# Shaping an antibody Fv against the LeuA allosteric domain

The target is a Terrabacteria protein containing the allosteric (dimerisation) domain of 2-isopropylmalate synthase LeuA.

Target sequence: MGMMARLRVAGVRVERTPGRVAVSVNLLHNDTMLSARVERPAGESAGVQVAAEAAVEAVRKAAAPGTAFTLQRASSHLVSAGPAVVAHIVVETPRGQEHLVGSALGRGGPLEDAAVAAVVDAVDRRLAWLLRR

Starting Fv: VH: EVQLVQSGAEVKKPGSSVKVSCKASGYTLDIVNVSWVRQAPGQGLEWMGEISTGYGTTYYAQKFQGRVTITADESTSTAYMELSSLRSEDTAVYYCAREDPETGIDLGYWGQGTLVTVSS VL: NFMLTQPHSVSESPGKTVTISCTRSSGSIKSSYVQWYQQRPGSAPTTVIYRNSKRPSGVPDRFSGSIDSSSNSASLTISGLKTEDEADYYCQSFDSSTDSSVFGGGTKLTVL

Modelled complex:
Amino acid sequence: MGMMARLRVAGVRVERTPGRVAVSVNLLHNDTMLSARVERPAGESAGVQVAAEAAVEAVRKAAAPGTAFTLQRASSHLVSAGPAVVAHIVVETPRGQEHLVGSALGRGGPLEDAAVAAVVDAVDRRLAWLLRR
Amino acid sequence: EVQLVQSGAEVKKPGSSVKVSCKASGYTLDIVNVSWVRQAPGQGLEWMGEISTGYGTTYYAQKFQGRVTITADESTSTAYMELSSLRSEDTAVYYCAREDPETGIDLGYWGQGTLVTVSS
Amino acid sequence: NFMLTQPHSVSESPGKTVTISCTRSSGSIKSSYVQWYQQRPGSAPTTVIYRNSKRPSGVPDRFSGSIDSSSNSASLTISGLKTEDEADYYCQSFDSSTDSSVFGGGTKLTVL
């Protein structure tokens, strides 16, 4: 039985201090924990952006050879079901540059959780191409 | 450097199957993406399919869907291509090729080719 | 899948320059990288250009590659032609909509 590619959110922690926001992200890739922490100056959308940056940093730790991820933007939007986050990631691969878009609903929780989920959603559609075991 | 060594030439009857192996030799990278490309006599290169490393996900050209099976054994650094229900038009040289992850070249390494002849 | 169309054959004299075209039938040529392979009789292909315009180590700088969005094509240019350049040349690109590699039909280069 072949190995199936898996990526899921294992944890998101947001730390806020005056003028700063830090997000720690844990992703479970198969049986391996991928972890990253990003801290930035605070702003209106800084938490969502910082969370998405941390998620991308965690993903980079499992990047397939020749594959580079760049977060272009993570932004919140109000849809009929409530707030959602859209993550736009550009991926450089040996075959070309790909634009990945992922999204996640806030579901009444912190939008940082949705931002991480949106990054995972974006990467999930191409897991076997983008990540190494 | 890395070399891809394929199994030897085969003569097959119509309706049978062939399985060609492709082994990375020397100090090798993990199998990353291994593609299979064939070339009928006097013809161009034709992509058959590939296997994505680590996960075993396969992609096949529509022409070969249902007849080709690509697998890999990571413990031996060997990929395999099996083509079933052989016909005379399947006579070709079959190549394996894989990316060179250090340079980012998509099909950076090629095996020497395996001639498969299908004749009655 | 899209198609990549190459001229069937080209010829030119030693010392001159030849350009081999590779035209994509649908979708933008820019959506995936174009590779170029050289194949001599009885041998496996070898890469002469990757990622549109880059040369692998050991490939002479008289080989160059380019993309033209207006004609939706890639080009391989070989300047200062030598008799050892006589070979078949293939362009190749990836179709991300079908997760397939696509090869051009190949071009036989004859050096007179």

The site includes a loop carrying P94 and R95, a helix carrying A128 and W129, and a tail ending in R132 and R133, with H29 and P65 nearby. Binder residues are marked HC (heavy chain) or LC (light chain), and unmarked residues are the target's. Numbering is sequential along each chain. All structures and shifts in binding are computed, and none is confirmed by experiment.

## The heavy-chain loops

Problem 1. HC T53 has no stable contact, while HC Y55 rests against M4, A5 and A128 and hydrogen-bonds to H29. Does HC T53E/Y55F bind more tightly than the starting design?

Solution. No, it is predicted to bind less tightly, and it has no reliable pose. Losing the bond to H29 may matter, but either change could be responsible.

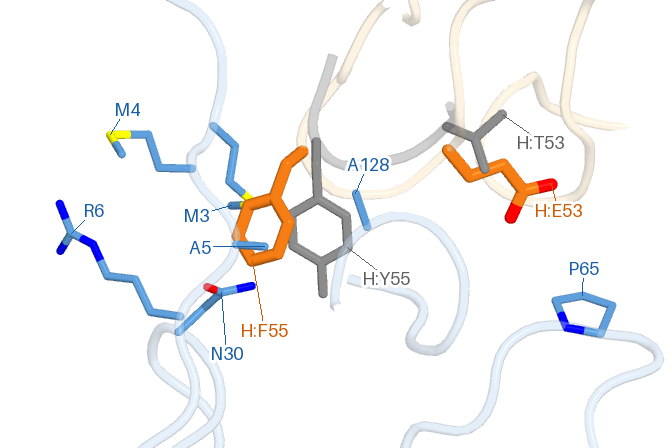
HC T53E/Y55F overlaid on the starting pose near M4, A5 and A128, with old side chains gray, new ones orange and target residues blue. Each close-up shows one of several predicted models, with close polar atoms joined by dashes; the text counts only contacts that most of the models share.

Problem 2. HC E99 lies against P94. Does HC E99D gain or lose affinity compared with the current lead, still the starting design?

Solution. Neither; predicted affinity is conserved, and the lead stays. The shorter aspartate only grazes P94 and R95, suggesting that the original packing contributes little.

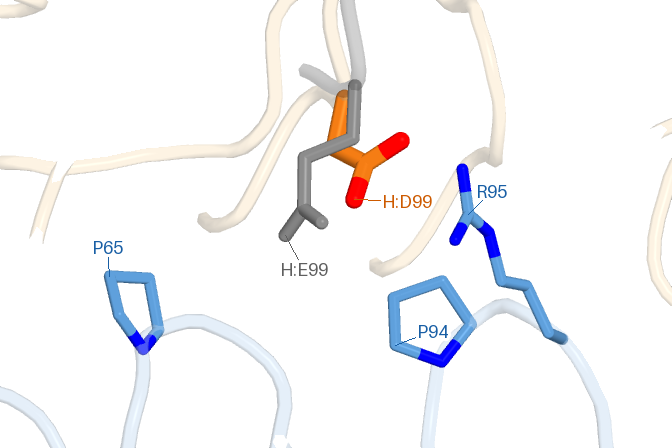
HC E99D beside P65, P94 and R95.

Problem 3. HC T57 just brushes A128. Would you call HC T57Y a gain or a loss?

Solution. The prediction is a wash, so the change is dropped. Tyrosine settles against A128, apparently to little benefit.

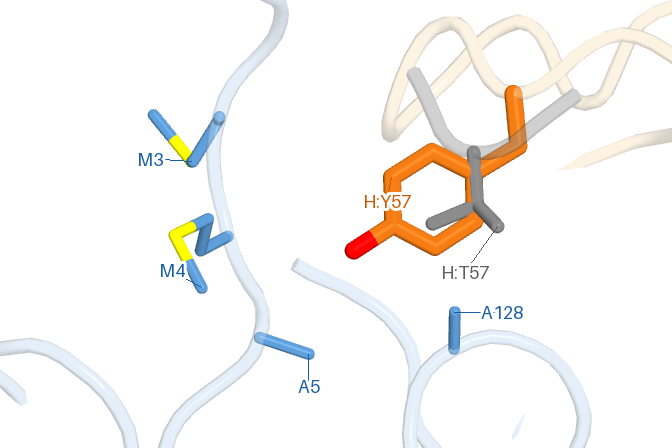
HC T57Y near M4, A5 and A128.

## Around R95 and the helix

Problem 4. HC S52 hydrogen-bonds to the A128 backbone, and LC F94 leans on R95. Does HC S52T/LC F94L bind more tightly than the current lead?

Solution. No, predicted binding is far weaker. No dependable pose emerges, so the contacts cannot separate the two changes.

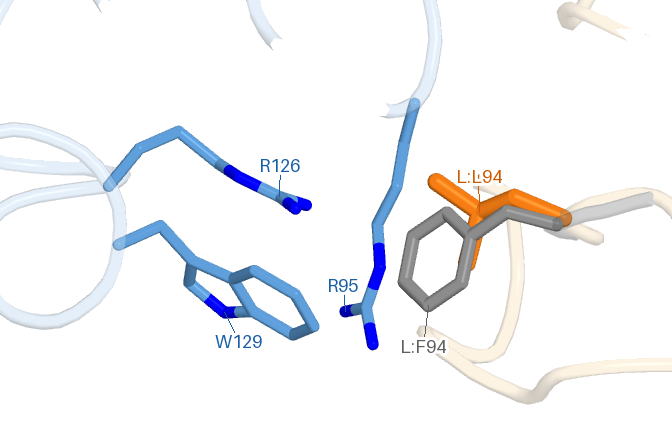
LC F94L overlaid on the lead's pose near R95, R126 and W129.

Problem 5. LC S32 skims R95 and G96, and LC F94 lies against R95. Explain whether LC S32W/F94E gains or loses affinity.

Solution. It loses much of its predicted affinity and cannot be placed with confidence. Tryptophan may crowd the loop, or glutamate may replace the ring poorly.

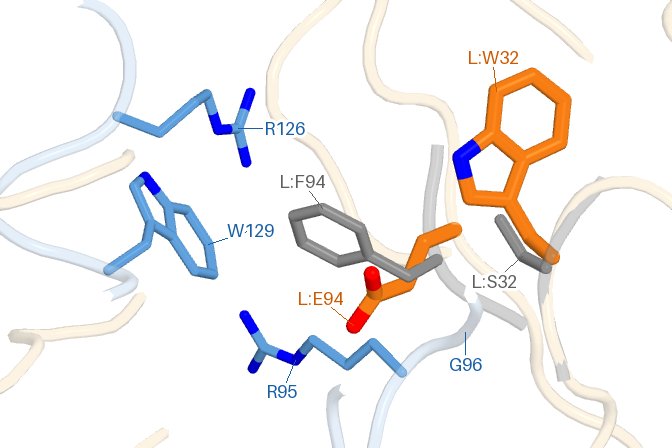
LC S32W/F94E overlaid on the lead's pose near R95, G96 and W129.

Problem 6. HC Y55 touches M4, A5 and A128 and bonds to H29. Is HC Y55M a gain or a loss, in your view?

Solution. A predicted loss, with an uncertain pose. Methionine is hydrophobic but lacks the ring and hydroxyl, so this spot probably needs more than a greasy side chain.

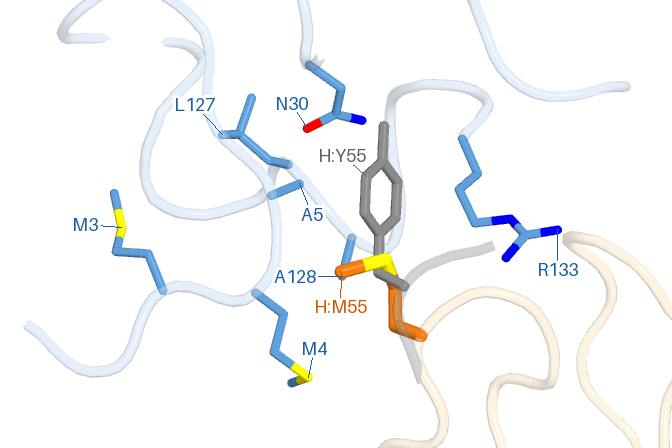
HC Y55M near M4, A5, L127 and A128.

Problem 7. HC Y59 both presses against W129 and hydrogen-bonds to it. Does HC Y59F bind more tightly?

Solution. No, just as tightly in the model, and the lead stays. Phenylalanine keeps the packing, and HC Y55 gains a hydrogen bond to N30. The hydroxyl of HC Y59 seems dispensable.

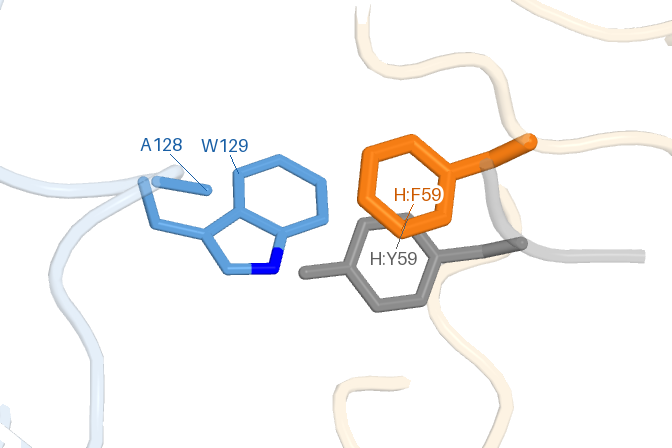
HC Y59F beside A128 and W129.

Problem 8. HC Y59W replaces that same partner of W129 with a larger ring system. Does it gain or lose affinity?

Solution. It gains greatly in predicted affinity and becomes the current lead. Tryptophan covers both A128 and W129, probably burying more of the helix. Elsewhere, HC Y55 reaches L127 and HC E99 forms a salt bridge with R132, while HC G54 loses its backbone bond to R133 and HC P101 eases off P65.

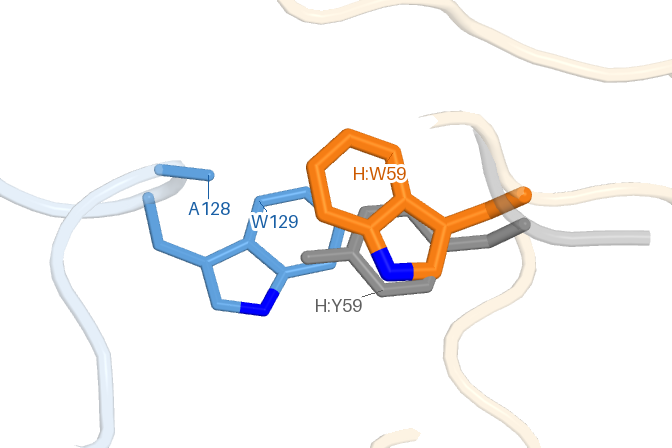
HC Y59W beside A128 and W129.

Problem 9. In this lead, HC S52 only grazes A128, and LC R51 hydrogen-bonds to the backbones of G66 and T93. Would you judge HC S52T/LC R51Q a gain or a loss?

Solution. Seemingly neither, by prediction, so the pair is dropped. Threonine brushes A128, W129 and R132, and glutamine hardly reaches P94. The pose shifts: LC Y33 loses its bond to E92, but new contacts, including HC E50 to W129 and HC I31 to R132, may compensate.

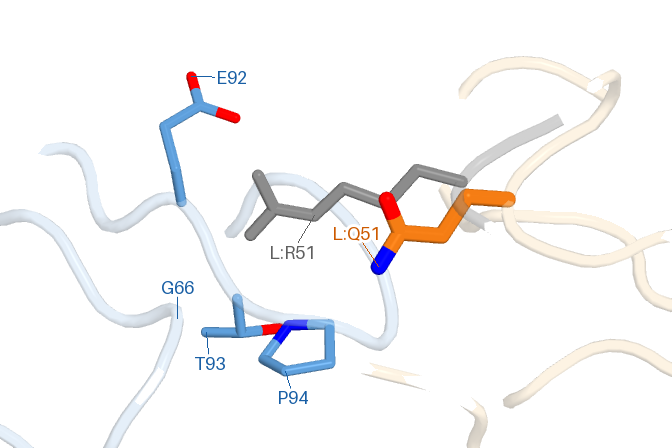
LC R51Q near G66, E92, T93 and P94.

Problem 10. HC Y55 now sits against R6, L127 and A128, still bonded to H29. Does HC Y55I bind more tightly?

Solution. No, it is predicted to bind far less tightly, with no trustworthy pose. Like phenylalanine and methionine, isoleucine cannot supply tyrosine's bond to H29, and its branched shape may also fit badly.

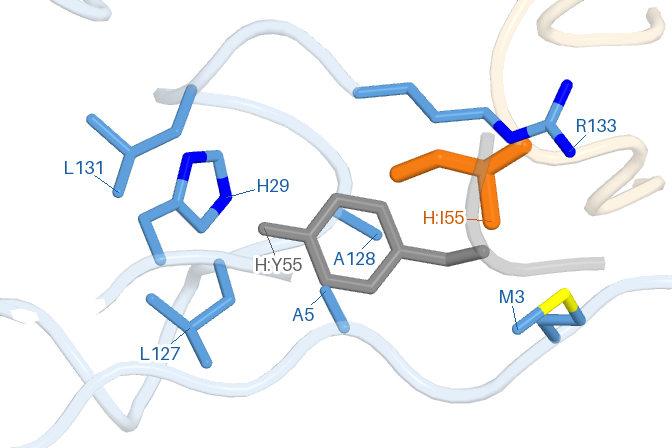
HC Y55I near H29, L127 and A128.

Problem 11. LC Y33 lies along T93 to G96, hydrogen-bonds to E92 and pairs backbone to backbone with R95. Explain whether LC Y33F gains or loses affinity.

Solution. Neither; computed affinity holds, and the lead stays. Phenylalanine keeps the packing and backbone bond and now rests against E92, so the ring probably matters more than the hydroxyl.

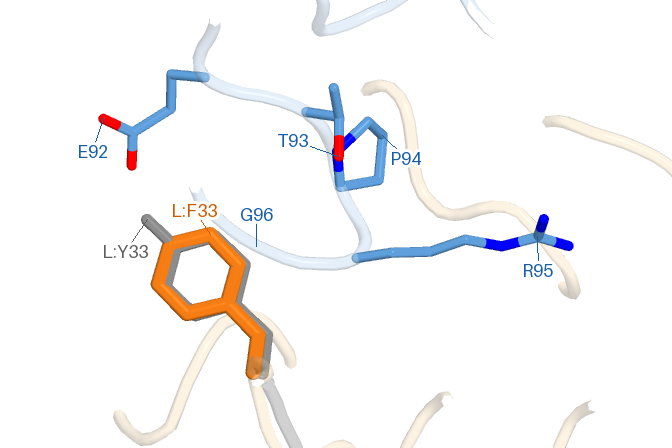
LC Y33F along E92 to G96.

Problem 12. LC F94 now contacts both R95 and W129. Is LC F94E alone a gain or a loss?

Solution. A large predicted loss, leaving the pose unresolved. An acid beside arginine looks attractive, but it probably cannot replace a flat ring against R95 and W129. Losing this ring may also explain rounds 4 and 5.

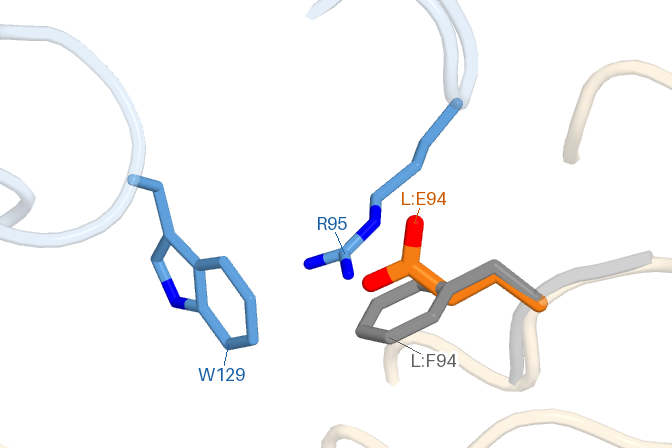
LC F94E overlaid on the lead's pose near R95 and W129.

## The target's loops and tail

Problem 13. HC P101, in CDR-H3, lightly touches P65. Does HC P101I bind more tightly?

Solution. No, modelled binding is far weaker, although isoleucine fits against P65 and other residues gain contacts with the tail. The salt bridge from HC E99 to R132 disappears, as do the contacts of HC Y55 with L127 and LC R51 with G66. Proline may hold its loop in a useful shape.

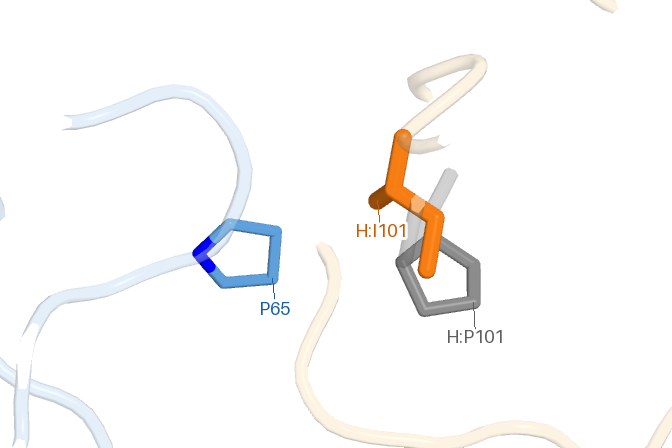
HC P101I beside P65.

Problem 14. HC I31 skims R132 and R133, while HC D106 lies against R95 in a salt bridge. Does HC I31N/D106L gain or lose affinity?

Solution. It gains predicted affinity, and both changes enter the current lead. Asparagine nestles against R132 and R133 and hydrogen-bonds to the R133 backbone. Leucine covers P94 and R95, and HC T57 closes on A128. These contacts plausibly outweigh the lost salt bridge, though neither change can be credited alone.

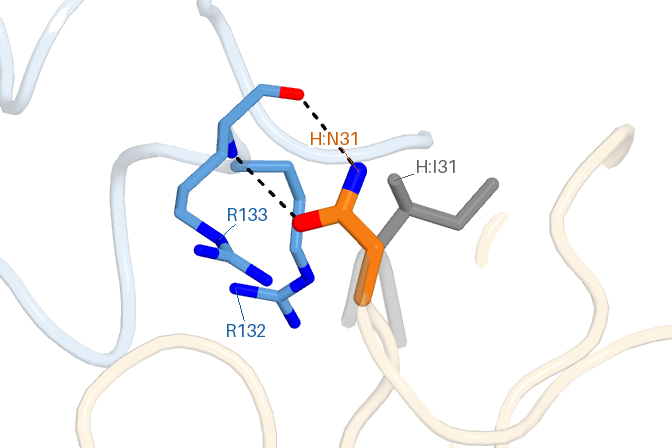
HC I31N beside R132 and R133.

Problem 15. HC N33 hydrogen-bonds to R132, and LC Y33 lines T93 to G96 while bonding to E92. Would you call HC N33E/LC Y33W a gain or a loss?

Solution. A predicted gain, and this becomes the current lead. Glutamate forms salt bridges with R95 and R132. Tryptophan stays against P94 to G96, keeps the backbone pairing, and trades the E92 bond for one to the T93 backbone. HC E50 and HC S52 also gain hydrogen bonds to the helix. Charge pairing, ring fit or both may be responsible.

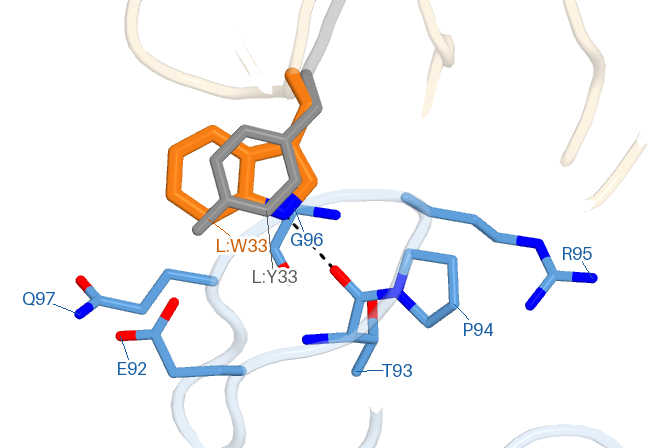
LC Y33W along E92 to Q97.

Problem 16. HC N31 contacts R132 and R133, bonding to the latter's backbone, and HC G104 scarcely meets P65, G66 and P94. Does HC N31T/G104Y bind more tightly?

Solution. No, far less tightly by prediction. Tyrosine rests on P65 and G66, but threonine keeps only R132, and HC E50 and HC S52 lose their hydrogen bonds to the helix. The lost grip on R133, or added bulk in CDR-H3, could explain it.

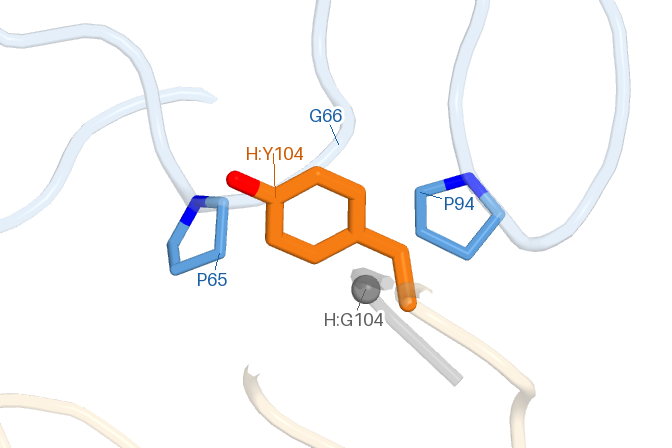
HC G104Y near P65, G66 and P94.

## The whole interface

The best design comes from round 15. It carries HC I31N/N33E/Y59W/D106L and LC Y33W, has a confidently modelled interface, and is predicted to bind far better than the start.

Final Fv: VH: EVQLVQSGAEVKKPGSSVKVSCKASGYTLDNVEVSWVRQAPGQGLEWMGEISTGYGTTWYAQKFQGRVTITADESTSTAYMELSSLRSEDTAVYYCAREDPETGILLGYWGQGTLVTVSS VL: NFMLTQPHSVSESPGKTVTISCTRSSGSIKSSWVQWYQQRPGSAPTTVIYRNSKRPSGVPDRFSGSIDSSSNSASLTISGLKTEDEADYYCQSFDSSTDSSVFGGGTKLTVL

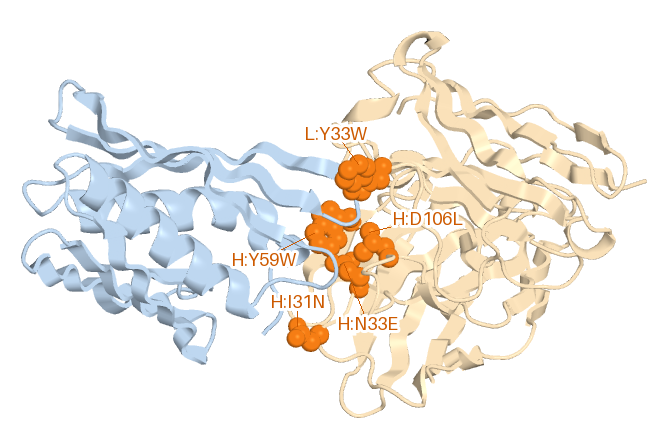
The final complex, with the target pale blue, the binder pale orange and side chains that differ from the start as orange spheres.

The predictions favor aromatic side chains at the core: HC W59 over A128 and W129, HC Y55 with its hydroxyl toward H29, LC F94 against R95 and W129, and a ring at LC 33 along the R95 loop. Around them, the acids HC D30, HC E33, HC E50, HC E74, HC E99 and LC D99 meet the target's arginines. Polar HC N31 at the tail and hydrophobic HC L106 at P94 are favored as a pair, as are HC E33 and LC W33.

The predictions argue against replacing HC Y55 or LC F94, putting isoleucine in place of HC P101, or combining HC N31T/G104Y. An added contact alone is no promise of tighter predicted binding, especially when it unsettles the rest of the interface.